User: The target is 1-(5-phosphoribosyl)-5-((5-phosphoribosylamino)methylideneamino)imidazole-4-carboxamide isomerase from Gammaproteobacteria.

Target sequence: MTPTTVKFHKGAGSLELAYSDESRFTLSGEFLRVHSPSAEVRGHGPGEEVLQHGKNNVKISSLEAAGHYALLIHFDDGHNTGIYSWSYLKELCDQQEEYWEKYLSMLNDAGLSRDPEEQALKFFNP

Starting nanobody, numbered sequentially: QVQLQESGGGLVQAGGSLRLSCAASGSLGSKFLMGWYRQAPGKQREFVAISDADEGLIAGSVKGRFTISRDNAKNTVYLQMNSLEPEDTAVYYCNVIDGAKSYWGQGTQVTVSA

This is the structural model for those sequences.
Amino acid sequence: MTPTTVKFHKGAGSLELAYSDESRFTLSGEFLRVHSPSAEVRGHGPGEEVLQHGKNNVKISSLEAAGHYALLIHFDDGHNTGIYSWSYLKELCDQQEEYWEKYLSMLNDAGLSRDPEEQALKFFNP
Amino acid sequence: QVQLQESGGGLVQAGGSLRLSCAASGSLGSKFLMGWYRQAPGKQREFVAISDADEGLIAGSVKGRFTISRDNAKNTVYLQMNSLEPEDTAVYYCNVIDGAKSYWGQGTQVTVSA
Repeated sequence: MTPTTVKFHKGAGSLELAYSDESRFTLSGEFLRVHSPSAEVRGHGPGEEVLQHGKNNVKISSLEAAGHYALLIHFDDGHNTGIYSWSYLKELCDQQEEYWEKYLSMLNDAGLSRDPEEQALKFFNP
Repeated sequence: QVQLQESGGGLVQAGGSLRLSCAASGSLGSKFLMGWYRQAPGKQREFVAISDADEGLIAGSVKGRFTISRDNAKNTVYLQMNSLEPEDTAVYYCNVIDGAKSYWGQGTQVTVSA
């Protein structure tokens, strides 16, 4: 479902979406960053998702159209590999509260933090 | 449901060119994107290029050297890679985005020797 309004809030680093049914949503930079559809977040091979952490200060820095059905979202932490389809953005809008609570629960269970100054468990132990 | 077949990778000297292709088959909607990501050893997979039926987007790091095109009748996406550099060495993955669903190919190795 394609939004009727797409507004980038530069100060907050967030994305506002409105739809034809008059619904309106604001997605934070952190929320978008930790749910990025990129391989960094979703993994590869047998589809293993990588739990993001330390992202509480991440903001959107810019947007680029990816054809007619998606956005490339650039984040101020340098992440720019996520292509967000309008359908995926609608899913994120509709599920925002549920996905956010699930994310926080996953962080707690893994002993990880939203705070980038926390020591993180790494996939590899270099 | 959706199957991706990649080809065109290989070994090439710096300054050379390669053309990757990826054909998609199976149950696709009418509004989907096809494109390419790459992953170098020890690095995260990164965006290279993506296109819907009409328009594409190229990553800034390869703009001017790489181009993306599609044969819409065959559901096939191409990546023309010119002026290749050793830093372009990676596994290149075909990606299809159809609504909220994302599909990945098995990857094709591109190796650029100095």

Advisor: All structures and binding changes here are computed and scored by a predictive model, with nothing measured experimentally.

User: What comes of changing the binder's isoleucine 50 and serine 102 both to phenylalanine?

Advisor: The variant is inferior by the score. Ile50, in CDR2, rests against target Ile83, while Ser102, in CDR3, only grazes target Arg42. The variant has no reliable pose, so crowding by the rings is only a guess. The starting design remains the template.

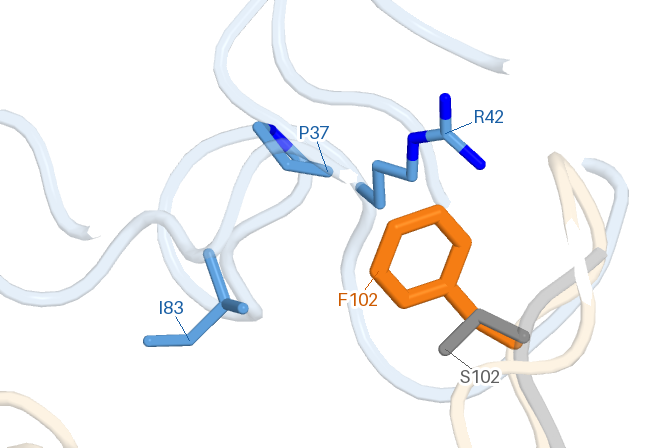
Serine 102 to phenylalanine near target Pro37, Arg42 and Ile83, with the old side chain gray, the new one orange and target residues blue. These views use one predicted model apiece and draw its polar contacts as dashes; a bond that most other predictions lack is treated as absent in the text.

User: How about aspartate 54 to glutamate with leucine 57 to phenylalanine?

Advisor: That brings a large predicted loss. In CDR2, Asp54 lies against target His68, and Leu57 against target Glu64, Ala66 and Leu72. Both replacements are bigger and may not fit, but the model cannot place the variant with confidence.

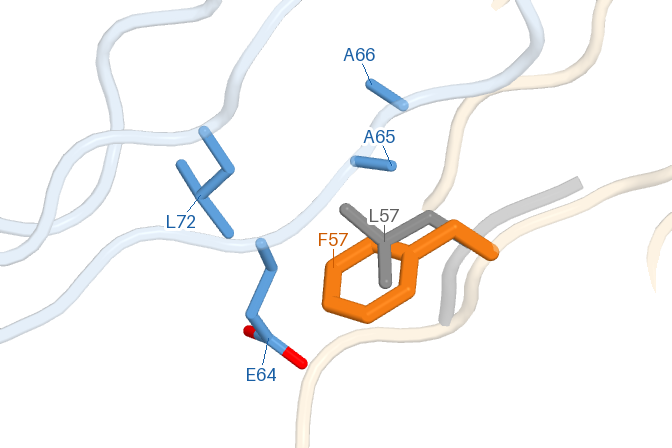
Leucine 57 to phenylalanine, overlaid on the template's pose, with target Glu64, Ala66 and Leu72.

User: And leucine 33 to proline with leucine 57 to isoleucine?

Advisor: This one is far inferior by the score, and its pose is uncertain. Leu33, in CDR1, covers target Ala66 and Ala70. Proline shortens that reach and constrains the backbone, while isoleucine at 57 branches closer to the backbone than leucine. Either could spoil the nonpolar fit around target Ala66.

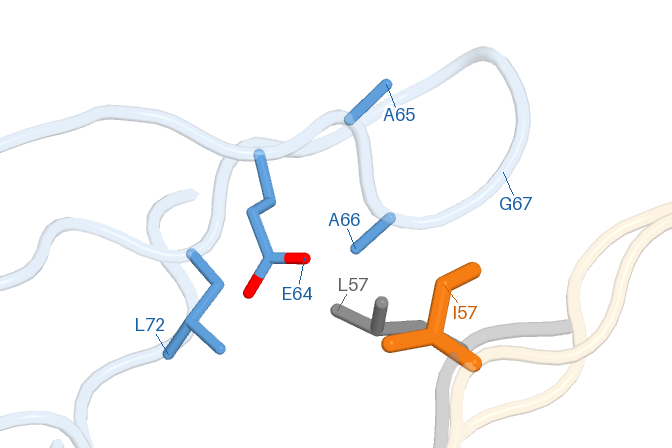
Leucine 57 to isoleucine, overlaid on the template's pose, with target Glu64, Ala66 and Leu72.

User: What about lysine 31 to arginine and alanine 100 to histidine?

Advisor: A predicted loss follows. Lys31, in CDR1, leans on target Tyr69, and Ala100, in CDR3, brushes target Arg42, Ser85, Ser87, Tyr88 and Glu91. No dependable pose emerges, and the old contacts do not explain the result.

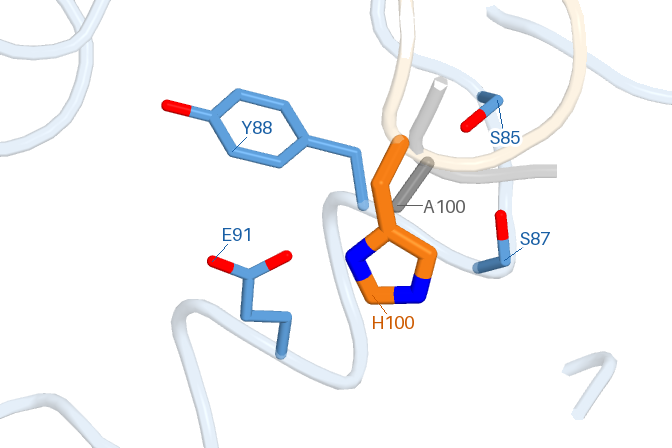
Alanine 100 to histidine, with target Ser85, Ser87, Tyr88 and Glu91.

User: Suppose we change aspartate 52 to leucine and glycine 99 to glutamine?

Advisor: The predicted loss is large, with no trustworthy pose. Asp52, in CDR2, sits against target Gly67, His68 and Tyr69 and hydrogen-bonds to both the backbone and side chain of His68. Leucine's side chain can make neither bond, a plausible cause. Gly99, in CDR3, bonds through its backbone to target Ser85, and its replacement may also contribute.

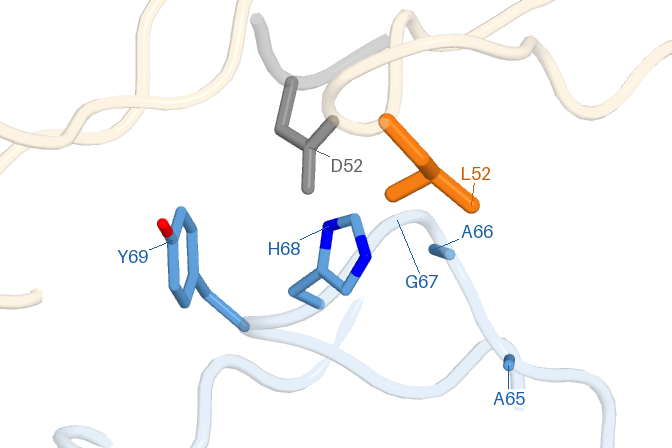
Aspartate 52 to leucine, overlaid on the template's pose, with target Gly67, His68 and Tyr69.

User: What if aspartate 52 to leucine comes with leucine 33 to isoleucine instead?

Advisor: It too is far inferior by the score and cannot be placed reliably. The shared change suggests that the bonds to target His68 matter, though isoleucine at 33 could also fit poorly over target Ala66 and Ala70.

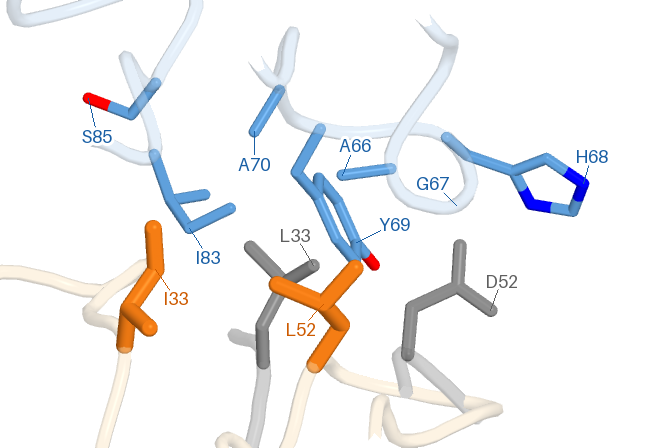
Aspartate 52 to leucine and leucine 33 to isoleucine, with target Ala66, His68, Tyr69 and Ala70.

User: How do phenylalanine 32 to arginine, isoleucine 50 to leucine and serine 102 to phenylalanine fare?

Advisor: They give a predicted loss and an unsettled pose. Phe32, in CDR1, only skims target Tyr69, and Ser102 is similarly peripheral. Reshaping Ile50 could loosen its fit against target Ile83, but phenylalanine at 102 also appears in the first variant, so the cause stays open.

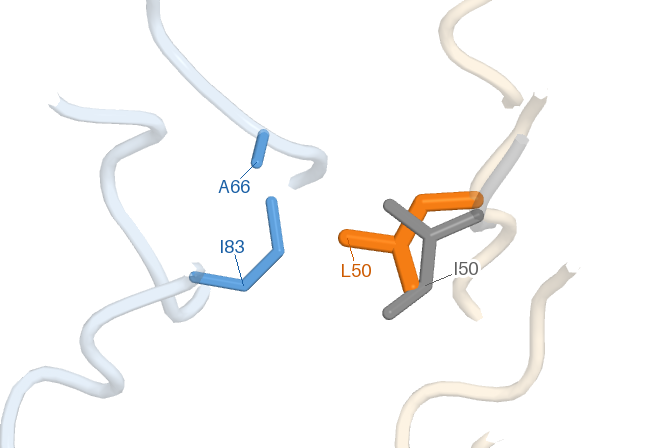
Isoleucine 50 to leucine, with target Ala66 and Ile83.

User: And aspartate 52 to valine with leucine 57 to lysine?

Advisor: By the score, the pair is far inferior. Valine cannot supply aspartate's hydrogen bonds to target His68, and lysine brings a charge to a spot beside target Ala66 and Leu72, albeit near Glu64. Without a firm pose, both explanations are inferences.

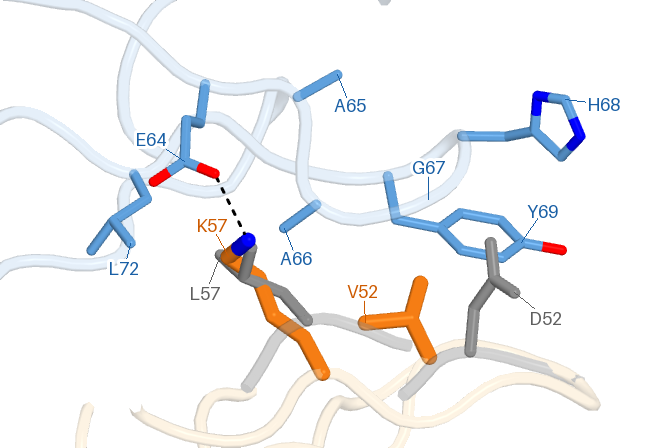
Aspartate 52 to valine and leucine 57 to lysine, with target Glu64, Ala66, His68 and Leu72.

User: What happens with glycine 99 to isoleucine and serine 102 to alanine?

Advisor: The result is a large predicted loss, with no clear pose. Ser102 has little contact to lose at target Arg42. A branched residue at 99 might disturb the backbone bond to target Ser85, though the changes cannot be separated.

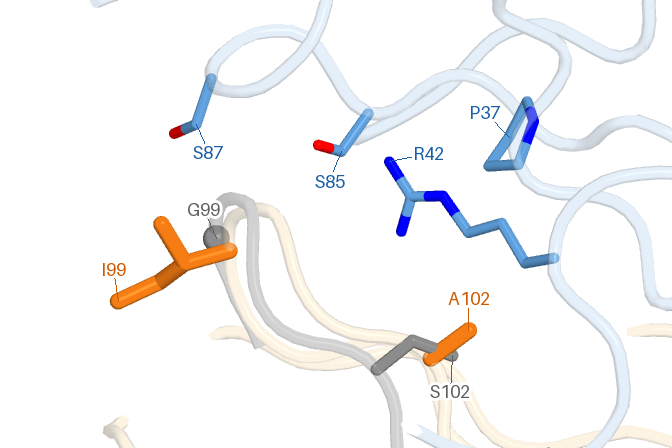
Glycine 99 to isoleucine and serine 102 to alanine, with target Arg42, Ser85 and Ser87.

User: What about lysine 31 to methionine and phenylalanine 32 to tyrosine?

Advisor: The variant is superior by the score and becomes the template. Met31 lies against target Tyr69 as lysine does, and Tyr32 still only grazes it. Elsewhere, binder Ala100 now settles against target Tyr88. An uncharged methionine may suit the Tyr69 ring better, but neither change can be credited alone.

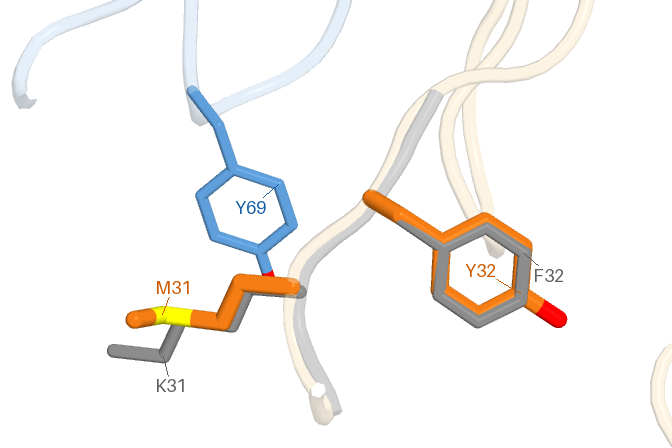
Lysine 31 to methionine and phenylalanine 32 to tyrosine, with target Tyr69.

User: Next, aspartate 52 to glutamate with glycine 99 to lysine?

Advisor: A large loss is predicted, and the pose is unreliable. Glutamate keeps the charge but adds a carbon, which may carry it past the position needed to bond with target His68. Lysine at 99 could also unsettle the backbone bond to target Ser85.

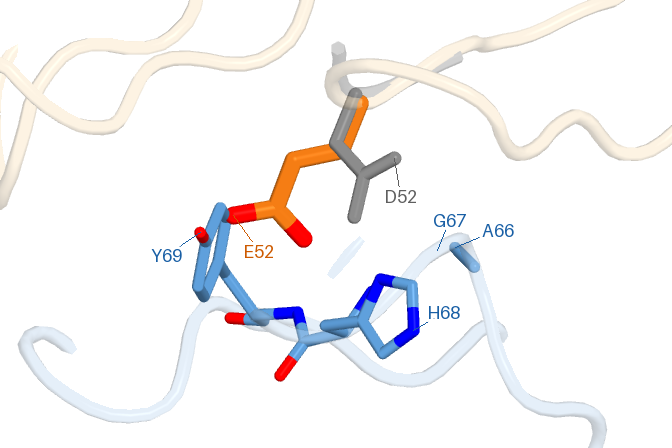
Aspartate 52 to glutamate, overlaid on the template's pose, with target Gly67, His68 and Tyr69.

User: How about alanine 53 to glutamate and alanine 100 to proline?

Advisor: These bring a predicted gain, and both pass into the template. In CDR2, Ala53 has no lasting contact, whereas Glu53 reaches target Tyr69, lying against it and forming a hydrogen bond. Pro100 keeps the contact with target Tyr88 and adds a backbone bond to target Arg42. Binder Asp54 also gains a bond to target His68. Any of these additions could help.

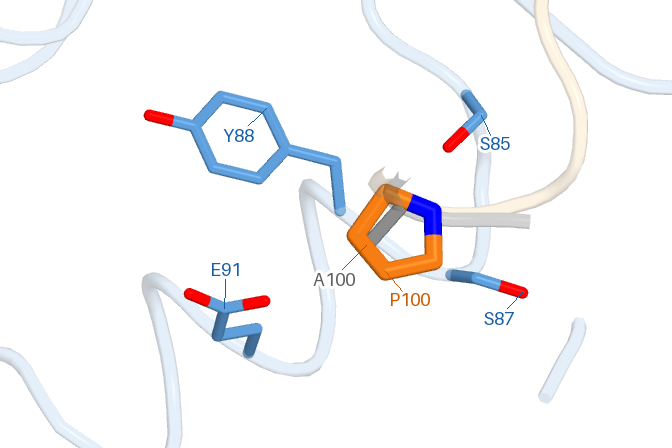
Alanine 100 to proline, with target Ser85, Ser87, Tyr88 and Glu91.

User: And tyrosine 32 to phenylalanine, isoleucine 97 to valine and proline 100 to leucine?

Advisor: That combination is far inferior by the score. Phe32 still skims target Tyr69, and the smaller Val97, in CDR3, still meets target Ile83. Leu100 touches target Ser87, Tyr88 and Glu91 but lacks proline's backbone bond to target Arg42. That bond or proline's rigidity may matter here, though the contacts hardly explain so large a drop.

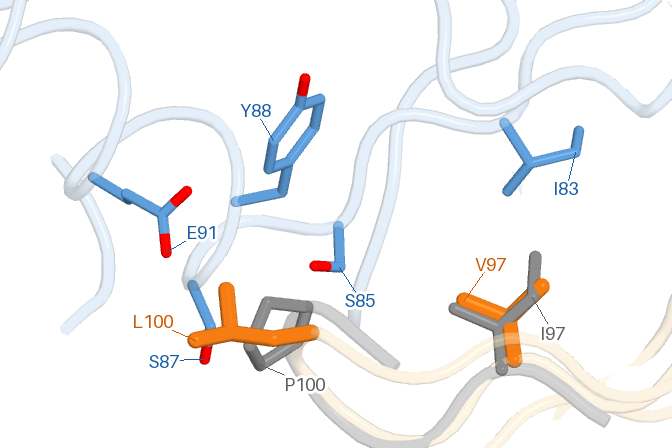
Proline 100 to leucine and isoleucine 97 to valine, with target Ile83, Ser87, Tyr88 and Glu91.

User: What of isoleucine 50 to valine, glycine 99 to leucine and proline 100 to valine?

Advisor: They produce a large predicted loss. Val50 still meets target Ile83, and Leu99 keeps the backbone bond to target Ser85. Val100, however, gives up target Arg42 and Tyr88 and only brushes Glu91. Binder Asp54 touches target His68 without its hydrogen bond, Leu33 leaves target Ala66, and Trp104 leaves target His44. The fit seems to loosen in several places.

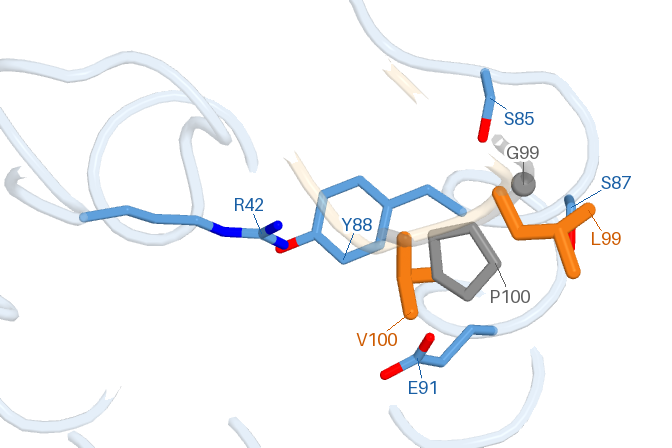
Proline 100 to valine and glycine 99 to leucine, with target Arg42, Ser85, Tyr88 and Glu91.

User: Suppose we change aspartate 54 to threonine, glutamate 55 to aspartate and glycine 99 to tyrosine?

Advisor: This is superior by the score, and all three join the template. Thr54 only grazes target His68, but neighboring Asp55 takes over the hydrogen bond, where Glu55 merely touches. Tyr99 trades the backbone bond to target Ser85 for contact with target Ser87 and Tyr88 and a hydrogen bond to Glu91. A ring tipped with a hydroxyl plausibly suits that helix, though its share of the gain is unknown. Binder Phe47 gains contact with target Thr81, while Leu33 loses target Ala66 and Pro100 loses target Arg42 and Tyr88.

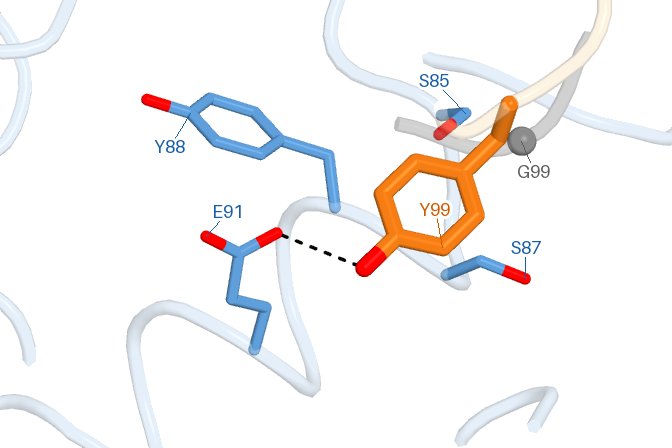
Glycine 99 to tyrosine, with target Ser85, Ser87, Tyr88 and Glu91.

User: What about methionine 31 to tyrosine, tyrosine 32 to proline and aspartate 52 to glutamate?

Advisor: The predicted loss is large, and no convincing pose forms. Met31 lies on target Tyr69 with Tyr32 at its edge, so a bulky ring and a proline could distort CDR1 there. Glutamate at 52 may again be too long for the bonds to target His68.

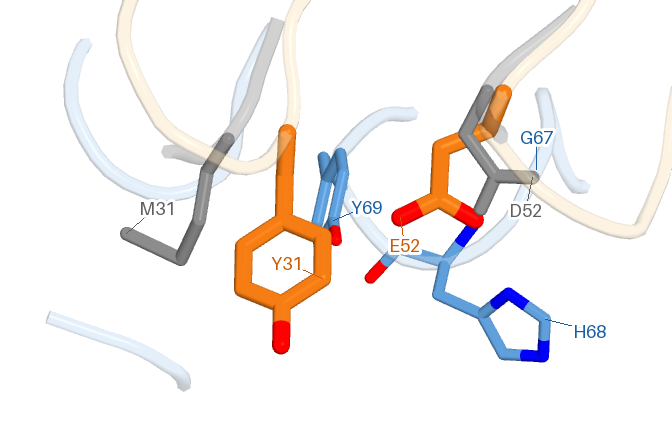
Aspartate 52 to glutamate and methionine 31 to tyrosine, overlaid on the template's pose, with target Gly67, His68 and Tyr69.

User: And leucine 33 to lysine, aspartate 55 to glutamate and tyrosine 99 to glycine?

Advisor: By the score this is far inferior, with a doubtful pose. It undoes two recent changes, removing the ring that reaches target Tyr88 and Glu91 and lengthening the acid bonded to target His68. Earlier templates dock with both Glu55 and Gly99, which casts suspicion on the charge replacing Leu33, now against target Tyr69.

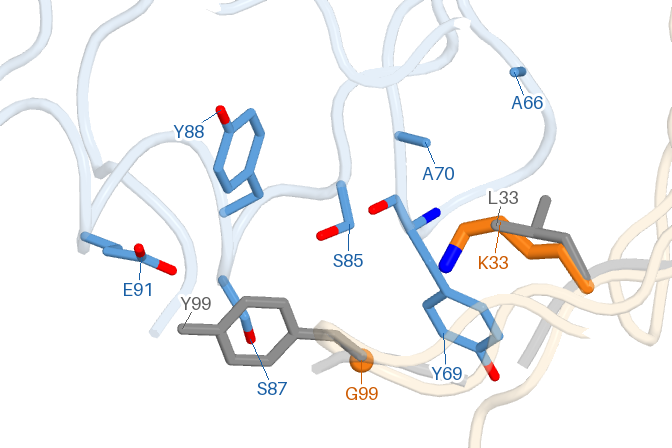
Tyrosine 99 to glycine and leucine 33 to lysine, overlaid on the template's pose, with target Tyr69, Ser87, Tyr88 and Glu91.

User: How do serine 30 to arginine and glutamate 53 to leucine compare?

Advisor: They amount to a predicted loss. Arg30, in CDR1, only skims target Tyr69, as serine does. Leu53 holds no stable contact, forfeiting glutamate's packing and hydrogen bond with Tyr69, and binder Leu33 shifts from Tyr69 to target Ala66 and Ala70. Reduced contact with that tyrosine is the likeliest reason.

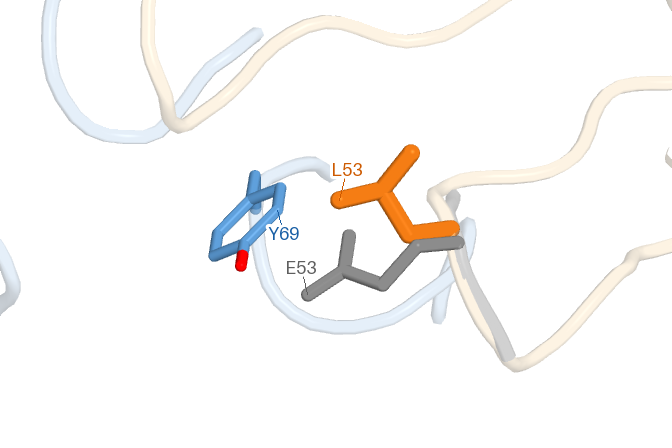
Glutamate 53 to leucine, with target Tyr69.

User: What about leucine 33 to phenylalanine, isoleucine 50 to valine and aspartate 52 to tyrosine?

Advisor: The variant is far inferior by the score and has no dependable pose. Two rings replace smaller residues beside target Tyr69, probably crowding it and disrupting the bonds to target His68. Valine also offers target Ile83 less surface.

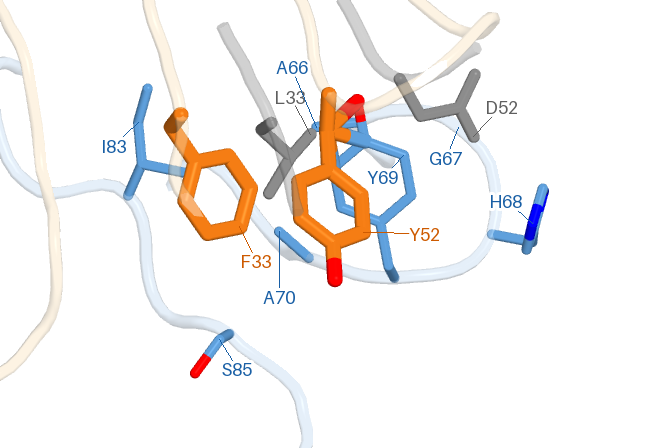
Leucine 33 to phenylalanine and aspartate 52 to tyrosine, with target Gly67, His68, Tyr69 and Ile83.

User: Which design comes out on top, and what does this target want?

Advisor: The best is the template carrying Met31, Tyr32, Glu53, Thr54, Asp55, Tyr99 and Pro100. It is far superior to the start by the score, with a confidently predicted interface.

Final sequence: QVQLQESGGGLVQAGGSLRLSCAASGSLGSMYLMGWYRQAPGKQREFVAISDETDGLIAGSVKGRFTISRDNAKNTVYLQMNSLEPEDTAVYYCNVIDYPKSYWGQGTQVTVSA

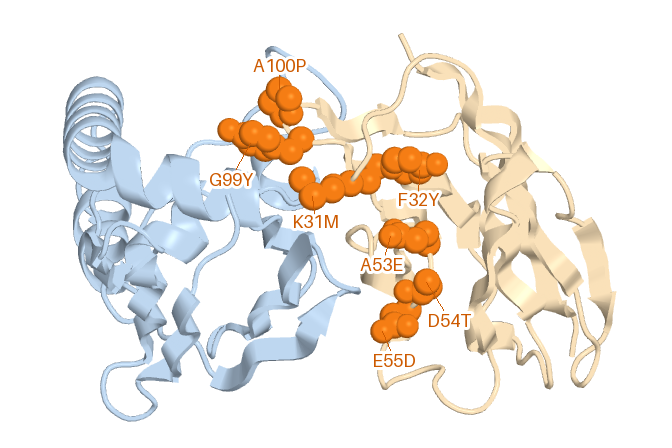
The whole final complex, with the target pale blue, the binder pale orange and side chains that differ from the start as orange spheres.

At the target's His68 and Tyr69 loop, the predictions favor short acids at binder positions 52 and 55 to bond with His68, and glutamate at 53 to bond with Tyr69. Nonpolar Met31 and Leu33 also rest on Tyr69.

On the target's strands, they favor aliphatic side chains: binder Ile50 and Ile97 against Ile83, and Leu57 against Glu64, Ala66 and Leu72. At the target helix bearing Tyr88 and Glu91, they favor tyrosine at binder position 99, followed by proline.

The binder's framework also contributes, though no variant tests it: Tyr37 bonds to the backbone of target Thr81, Phe47 covers target Leu72, Thr81 and Ile83, Gln44 meets target Glu40, and Arg45 touches target Ala39 and bonds to His44.

The predictions argue against replacing binder Asp52, Leu33, Ile50 or Leu57, even with close relatives, and against glutamine, lysine, leucine or isoleucine at 99. Since every variant combines changes, these preferences for individual positions remain inferences.